Design review: a nanobody against the flagellar protein FliJ

The target is the bacterial flagellar protein FliJ, shown here as a chain that may be one domain of it.

Target sequence: MAGDLSVLIRLHKHELDEKQKELKELYDRMEQLEEKQQQLQEAMEREKRAVEESGDDVHFTYAGFRRKADLERAALAKDMQKLEEKIFKTRDEMLDIFGEMKRYDIAQELRLRLEADERRLAETKSLDEIALETFRRNAE

The starting binder is a nanobody, with residues numbered sequentially along the chain.

Starting binder sequence: QVQLVESGGGLVQAGGSLRLSCAASGSTLSIYKVGWYRQAPGKQRELVAAINILDIITYADSVKGRFTLSRDNAKNTVYLQMNSLKPEDTAVYYCNVERSRNYWGQGTQVTVSS

Folding the sequences together gives this model.
């Protein structure tokens, strides 16, 4: 009966929905890192402009700032890469769940079609048997 | 920074074909929903085709059977193959990546002459 396959489809859909919630959280974290990256880029541009306007070539204060900013930028880039790896893994897990759900859905559709075909064939056969019985009686 | 660059637009005769490309930098397209939208003069921007992270593709009714969306993960690029083009397909075509916010390209003009 199709009821057991319907339960499995619903369970996989729920599991997929839970993974979608996890994915949403990962996307939100990516947005936060992008905001930090933009803020850091803007700070670096402000400091570079300030040094250029003062006429100093490489000021000791700017050199220290730049080194610290470069380290922070590299750390953000690494964190963003790790986050994309987590997103990719979560997406792969969702593909596996979706693939299993589709297999159950296809199997259920096929089974329902076969059951409908068997009913239609049985109905046609029953009508033919009635017609033959009616013909036999009328011949007598 | 996420940057999207569309290409492949141009002038083509009705019944002709074009292939649009959307190349991304600063983001991996295969882990996000990606779509093609279009906007004709005086009209609102409308969905043409989109592919979600489960590789399910949705087409607008007006382009079904004529347009094909595909993705090349190695090139981080999404394509829109447009066949049997009609004057009604004339528009600026935009690539979109949907993350926590939507990222858009600059657009590429497609003009179909009768």
């Amino acid at each position: 009966m199709a009821g057991d396959l319907s339960v499995l489809i619903r369970l996989h859909k729920h599991e997929l929905d839970e993974k979608q919630k996890e994915l949403k959280e990962l996307y939100d974290r990516m947005e936060q890192l992008e905001e930090k990256q933009q803020q850091l880029q803007e700070a670096m541009e402000r400091e570079k402009r300030a040094v250029e306007e003062s006429g100093d070539d490489v000021h000791f204060t700017y050199a220290g700032f730049r080194r610290k900013a470069d380290l922070e930028r590299a750390a953000l880039a690494k964190d963003m890469q790790k986050l994309e790896e987590k997103i990719f893994k979560t997406r792969d897990e969702m593909l596996d769940i979706f693939g299993e759900m589709k297999r159950y859905d296809i199997a259920q559709e096929l089974r329902l079609r076969l059951e409908a075909d068997e009913r239609r064939l049985a109905e046609t056969k029953s009508l033919d048997e009635i017609a033959l019985e009616t013909f036999r009686r009328n011949a007598e | 920074q996420v940057q999207l660059v569309e290409s492949g637009g141009g002038l083509v005769q009705a019944g002709g074909s074009l292939r649009l490309s959307c190349a991304a930098s600063g983001s991996t397209l295969s882990i996000y929903k990606v779509g093609w939208y279009r906007q004709a003069p005086g009209k609102q921007r409308e969905l043409v085709a989109a592919i979600n992270i489960l590789d399910i593709i949705t087409y607008a009714d007006s382009v079904k059977g004529r347009f094909t969306l595909s993705r090349d993960n190695a090139k981080n690029t999404v394509y829109l193959q447009m066949n049997s083009l009609k004057p009604e397909d004339t528009a600026v075509y935009y690539c979109n990546v949907e993350r926590s916010r939507n990222y858009w390209g600059q657009g590429t003009q497609v003009t179909v002459s009768s």

Nothing here was measured in a laboratory: the structures were computed, and each mutation was judged by how a structure prediction model rated the resulting interface.

The first design carried two neighboring mutations in CDR1, S30A and I31Y. Against the target, this double variant was predicted to perform far worse than the parent, which stayed as it was. In the parent, the backbone of binder Ser30 hydrogen-bonded to target Arg91. Ile31 sat against target Glu84, Ile87 and Phe88, while its backbone bonded to target Tyr27. With Ala30 and Tyr31 the model could not place the binder dependably, so no new contacts can be read. The bulk of tyrosine may have been too much for the space isoleucine had filled, but the two changes were never separated.

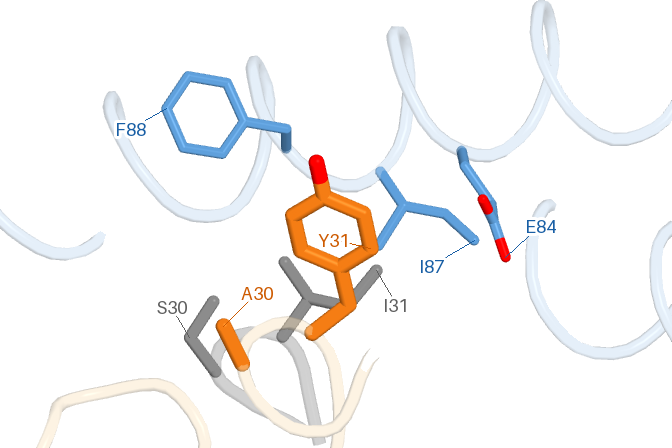
Close-up of S30A and I31Y, with the old side chains in gray, the new ones in orange and the target's Glu84, Ile87 and Phe88 in blue. The close-ups each come from a single predicted structure, whose polar contacts are dashed; the description keeps to bonds found in a majority of the models.

The next design changed the same CDR1 position to a smaller residue, I31V. The I31V mutant should bind the target more avidly than the parent, according to the prediction, and it became the new parent. Val31 kept every contact of Ile31: the backbone bond to Tyr27 and the packing against Glu84, Ile87 and Phe88. The binder as a whole shifted, bringing Thr28 and Tyr32 against Glu84 and Ser30 against Phe88. In exchange, the Ser30 backbone bond to Arg91 was lost, as was the packing of Leu54 on Met94 and Phe98. A slightly smaller greasy side chain probably allowed this resettling.

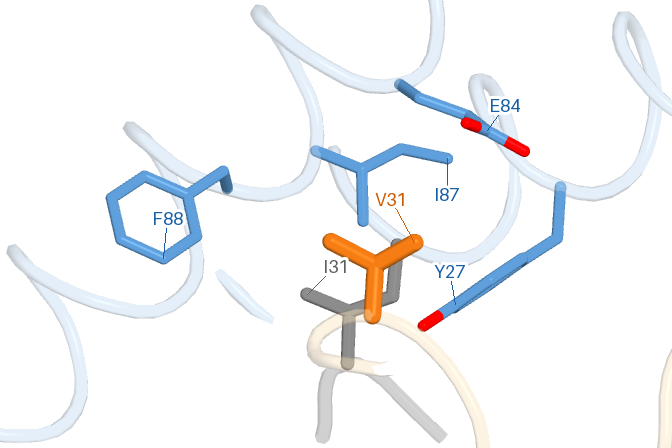
Close-up of I31V with the target's Tyr27, Glu84, Ile87 and Phe88.

T28N, also in CDR1, exchanged one small polar residue for another. Grafting it onto the parent was predicted to leave the grip on the target unchanged, and the mutation was not carried forward. Thr28 had held target Glu84 through its backbone, its side chain and packing. Asn28 kept only the backbone bond, while neighboring Ser27 gained a hydrogen bond to the same glutamate. That replacement bond may have made up for what was lost.

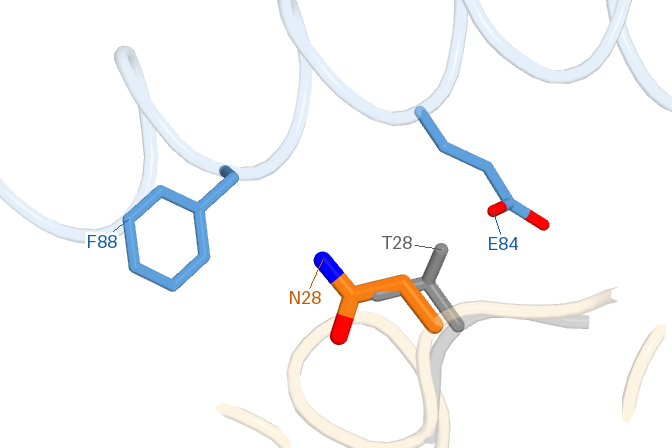
Close-up of T28N with the target's Glu84 and Phe88.

Attention then moved to CDR3, where one design combined R99W and S100R. Against the target, this pair was predicted to perform far worse than the parent, which was kept. Binder Arg99 had packed on target Glu34 and formed a salt bridge with it. Ser100 had packed on Glu31 and hydrogen-bonded to Glu34. The model found no dependable arrangement for Trp99 and Arg100. Tryptophan cannot supply the positive charge that had faced Glu34, which is a likely part of the problem, though the share of each mutation is unknown.

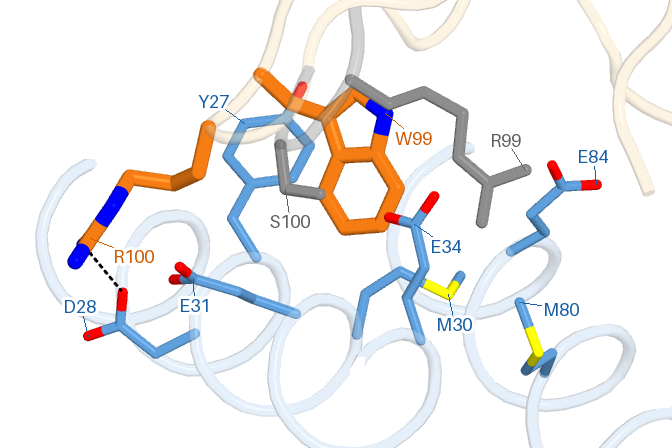
Close-up of R99W and S100R with the target's Tyr27, Asp28, Met30, Glu31, Glu34, Met80 and Glu84.

Another CDR3 pair followed, R99H with Y103S. The double mutant should bind the target far less avidly than the parent, by the model's estimate, and it was dropped. Both original residues served target Glu34, Arg99 through its salt bridge and Tyr103 through a hydrogen bond. With His99 and Ser103 the predicted placement was no longer trustworthy. Histidine is a weaker and less reliable positive charge than arginine, and serine is much shorter than tyrosine, so both changes could have weakened the hold on Glu34. The design does not show which mattered more.

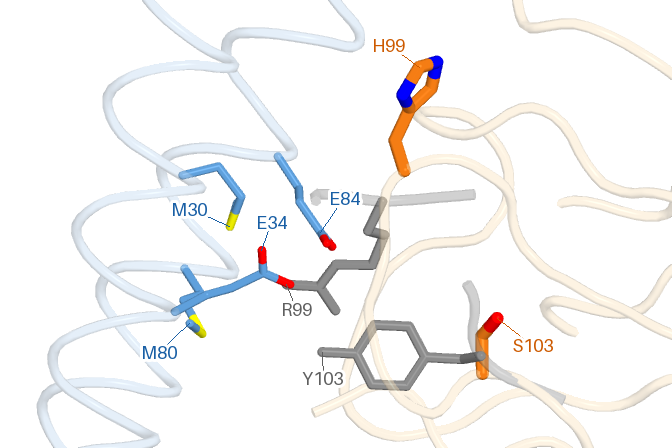
Close-up of R99H and Y103S, laid onto the earlier design's pose, with the target's Met30, Glu34, Met80 and Glu84.

S100Y tested a large aromatic residue alone at CDR3 position 100. Grafting S100Y onto the parent was predicted to loosen its grip on the target severely, and the parent stayed in place. Ser100 was a small residue lying against Glu31 and bonded to Glu34. Tyr100 gave no reliable pose. Since tyrosine also carries a hydroxyl group, its size is the more plausible obstacle.

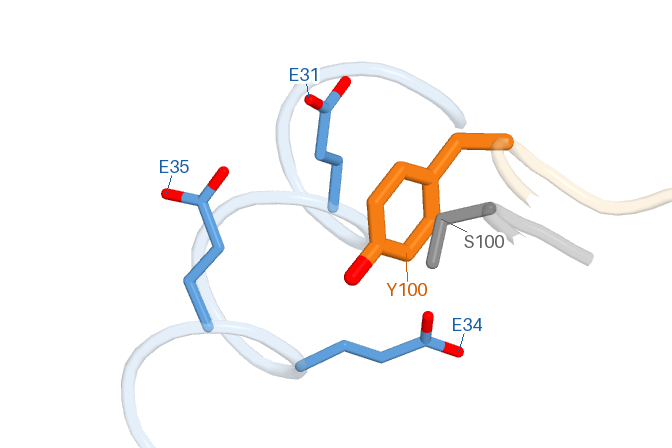
Close-up of S100Y with the target's Glu31, Glu34 and Glu35.

R99K returned to the charged CDR3 position and kept its positive charge. Against the target, the R99K variant was predicted to perform on par with the parent, so Arg99 was retained. Lys99 still packed on Glu34 and kept the salt bridge there, and it added a second one with Glu84. Ser27 also gained a hydrogen bond to Glu84. The preserved charge fits the unchanged result, although the extra contacts brought no predicted benefit.

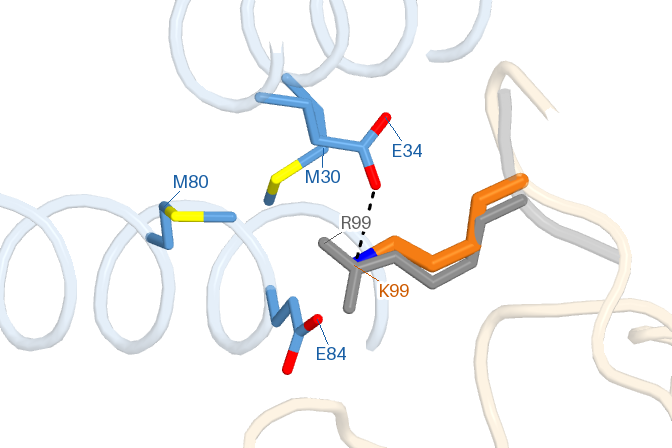
Close-up of R99K with the target's Met30, Glu34, Met80 and Glu84.

S100N placed a modestly larger polar residue in CDR3. The S100N mutant should bind the target just as the parent does, on the computed evidence, and it was not adopted. Ser100's contacts with Glu31 and Glu34 gave way to a different set: the Asn100 side chain bonded to the backbone of target Lys24 and to Asp28, and packed on Tyr27. The binder shifted to reach them. Ser30 regained its backbone bond to Arg91, and Ile53 and Leu54 packed on Met94, but Thr28 and Val31 lost packing on Glu84 and Ser30 lost Phe88. Gains and losses appear to have balanced.

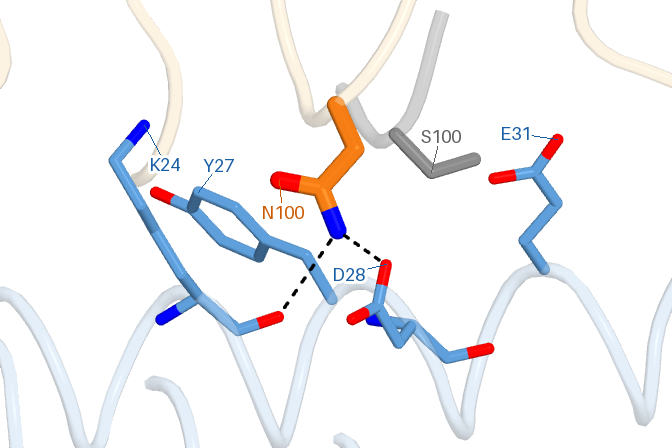
Close-up of S100N, with the old binder laid onto the new pose, and the target's Lys24, Tyr27, Asp28 and Glu31.

The next design joined L54F in CDR2 with R101Y in CDR3. Grafting the pair onto the parent was predicted to improve its grip on the target, and both mutations were carried forward. Leu54 had packed only on target Leu95, whereas Phe54 covered Arg91, Met94 and Leu95. Arg101 had made only slight contact with Gln38, whereas Tyr101 packed on both Glu34 and Gln38. Ser100 also came to rest on Glu34. Broader aromatic surfaces at both sites probably helped, but the credit cannot be divided between them.

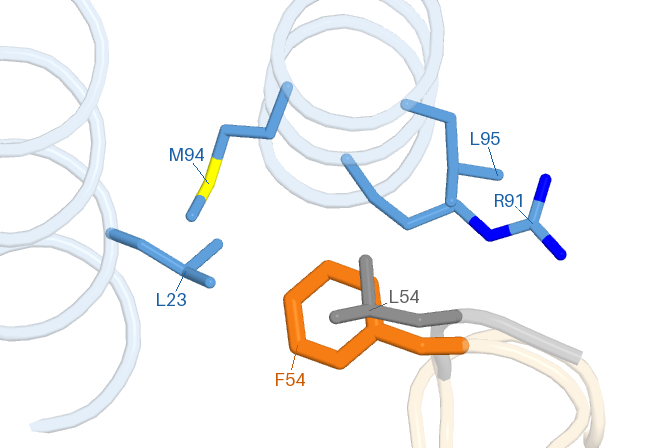
Close-up of L54F with the target's Leu23, Arg91, Met94 and Leu95.

Y32N replaced a CDR1 aromatic with a small polar residue. Against the target, the Y32N variant was predicted to perform worse than the parent, which was kept. Tyr32 had packed on Tyr27 and Glu84 and hydrogen-bonded to Glu84. Asn32 had only marginal contact with either, the binder shifted, and Thr28 lost its packing on Glu84. The loss of a broad aromatic ring is the likeliest reason.

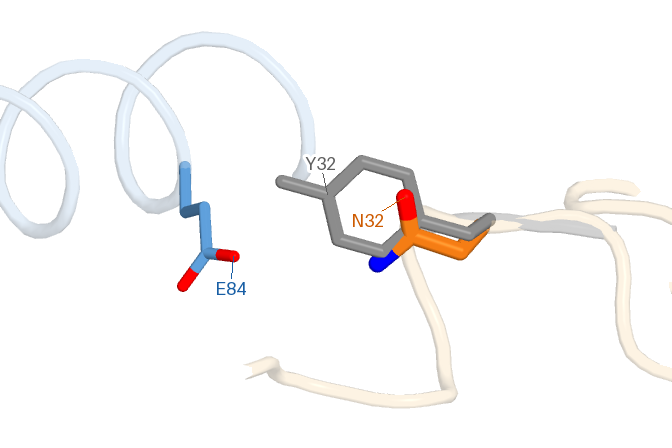
Close-up of Y32N, with the old binder laid onto the new pose, and the target's Glu84.

Y32W kept an aromatic ring at that same CDR1 position. The Y32W mutant should bind the target just as the parent does, the model indicated, and Tyr32 remained. Trp32 still packed on Tyr27 and hydrogen-bonded to Glu84, while its packing on Glu84 was exchanged for packing on Met30. An aromatic residue that can also hydrogen-bond seems to suit this spot in either form.

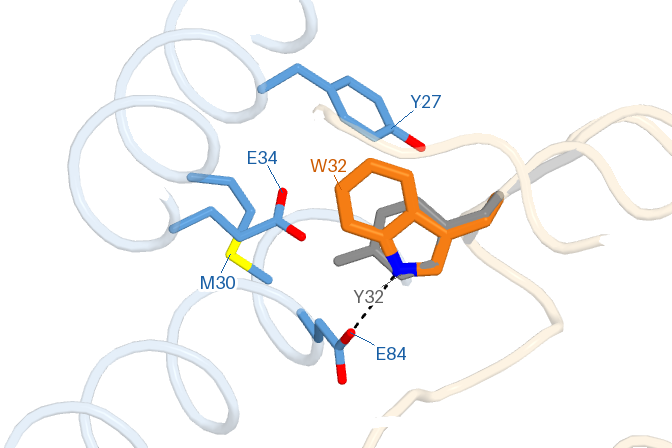
Close-up of Y32W with the target's Tyr27, Met30, Glu34 and Glu84.

S27T made a small change at the start of CDR1. Grafting S27T onto the parent was predicted to leave its grip on the target unchanged, and Ser27 was kept. Ser27 had only brushed against Glu84, while Thr27 formed a hydrogen bond with it. Glu84 was already engaged by Thr28 and Tyr32, so one more polar contact may have added little.

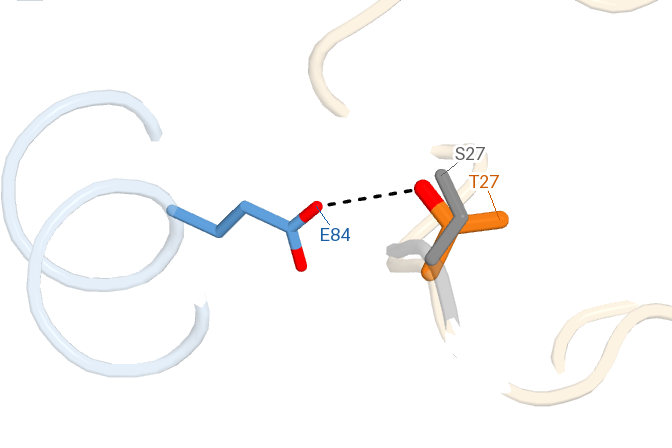
Close-up of S27T with the target's Glu84.

The following design paired Y32M in CDR1 with I53F in CDR2. Against the target, the double variant was predicted to perform far worse than the parent, which stayed unchanged. Tyr32 had its packing on Tyr27 and Glu84 and its bond to Glu84. Ile53 packed on Tyr27, and its backbone bonded to Arg91. Met32 and Phe53 left the model without a credible pose. Methionine lacks both the ring and the hydroxyl of tyrosine, which may have contributed, but the role of the bulkier Phe53 cannot be isolated.

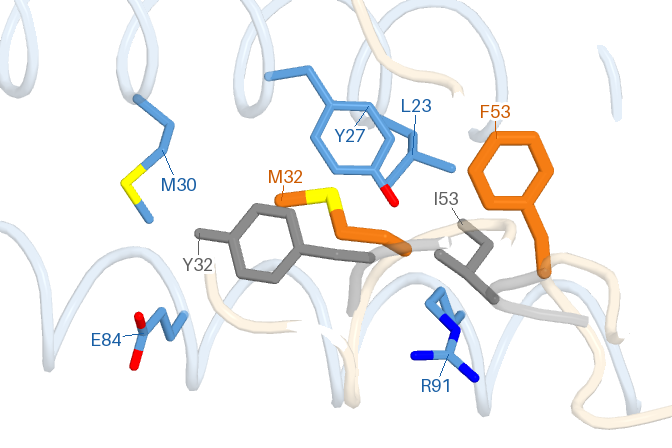
Close-up of Y32M and I53F with the target's Leu23, Tyr27, Met30, Glu84 and Arg91.

S30I put a larger, greasy side chain in CDR1. The S30I mutant should bind the target more avidly than the parent, by prediction, and it became the new parent. Ser30 had packed on Phe88 alone; Ile30 packed on both Phe88 and Arg91. Phe54 in CDR2 also gained packing on Phe98. The added hydrophobic surface next to Phe88 is a reasonable explanation.

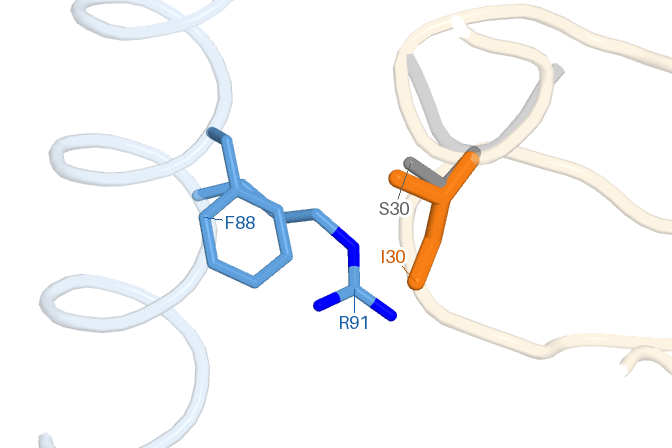
Close-up of S30I with the target's Phe88 and Arg91.

I53L exchanged one CDR2 hydrophobic residue for another of equal size. Grafting I53L onto the parent was predicted to leave its grip on the target unchanged, and Ile53 was retained. Leu53 kept the backbone bond to Arg91 but lost the packing on Tyr27. The retained bond may explain why so little changed.

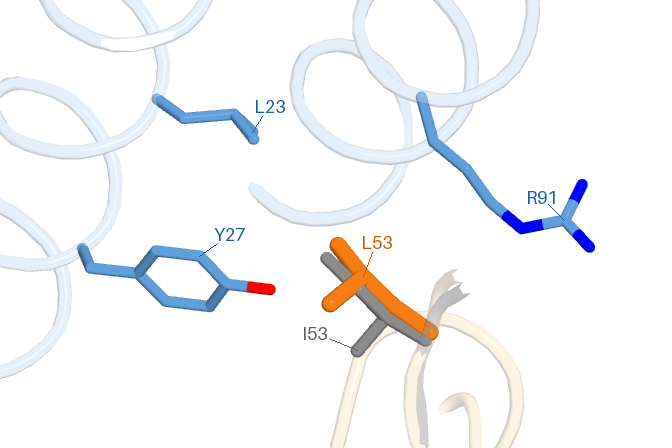
Close-up of I53L with the target's Leu23, Tyr27 and Arg91.

S27L brought a hydrophobic residue to the start of CDR1. Against the target, the S27L variant was predicted to perform on par with the parent, and it was not carried forward. Leu27, like Ser27, only grazed Glu84. Elsewhere Arg99 gained packing on Met30, while Thr28 lost packing on Glu84 and Ser100 lost packing on Glu34. A residue so lightly engaged probably has little influence.

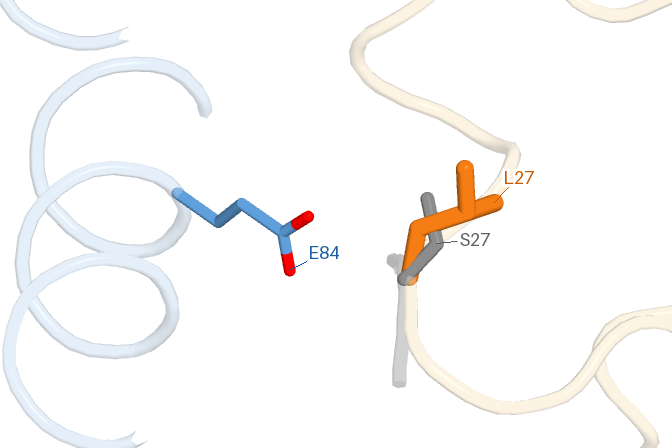
Close-up of S27L with the target's Glu84.

The best design overall was therefore the parent carrying I31V, L54F, R101Y and S30I, predicted to be far better than the starting binder.

Final binder sequence: QVQLVESGGGLVQAGGSLRLSCAASGSTLIVYKVGWYRQAPGKQRELVAAINIFDIITYADSVKGRFTLSRDNAKNTVYLQMNSLKPEDTAVYYCNVERSYNYWGQGTQVTVSS

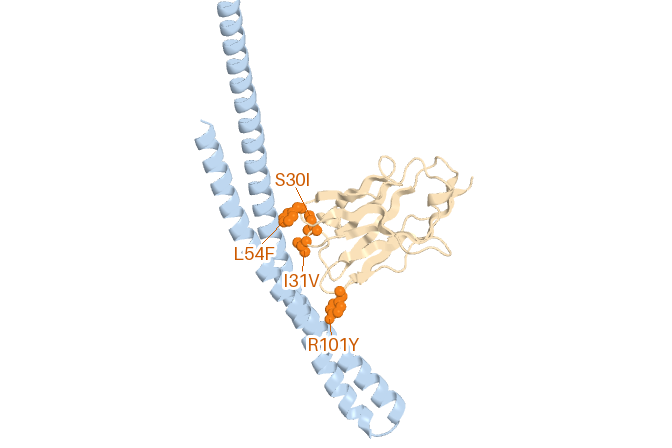
The whole final complex, with the target in pale blue, the binder in pale orange and the side chains that differ from the start as orange spheres.

The predictions favor a binder that matches two kinds of surface on FliJ's helices: a greasy stretch around Ile87, Phe88, Met94, Leu95 and Phe98, and an acidic one around Glu31, Glu34 and Glu84. For the greasy stretch, they favor a compact hydrophobic residue at position 31, with valine ahead of isoleucine, and isoleucine over serine at position 30. Phenylalanine at position 54 makes broad contact there, though its benefit was seen only together with Tyr101, which rests on Glu34 and Gln38.

For the acidic stretch, position 99 wants a full positive charge, and arginine and lysine served equally well. Tryptophan and histidine there appeared only in failed pairs, so the case against them is suggestive. Position 100 accepts small polar serine or asparagine, while tyrosine should be avoided. Position 32 wants an aromatic residue that can hydrogen-bond, either tyrosine or tryptophan, and asparagine weakened it. Tyr103 is worth keeping for its bond to Glu34, although its replacement was never tested alone.

Asp55, never varied, forms a salt bridge with Arg91 and is sensible to preserve. Arg71 places a like charge near that same arginine, a possible weakness that remains untested. Position 53 tolerates isoleucine or leucine, with phenylalanine doubtful because it was tried only beside Y32M. Positions 27 and 28 tolerated every change made, so they offer little leverage. Extra hydrogen bonds to Glu84 did not by themselves improve any prediction, whereas better-fitting hydrophobic contact accompanied each gain.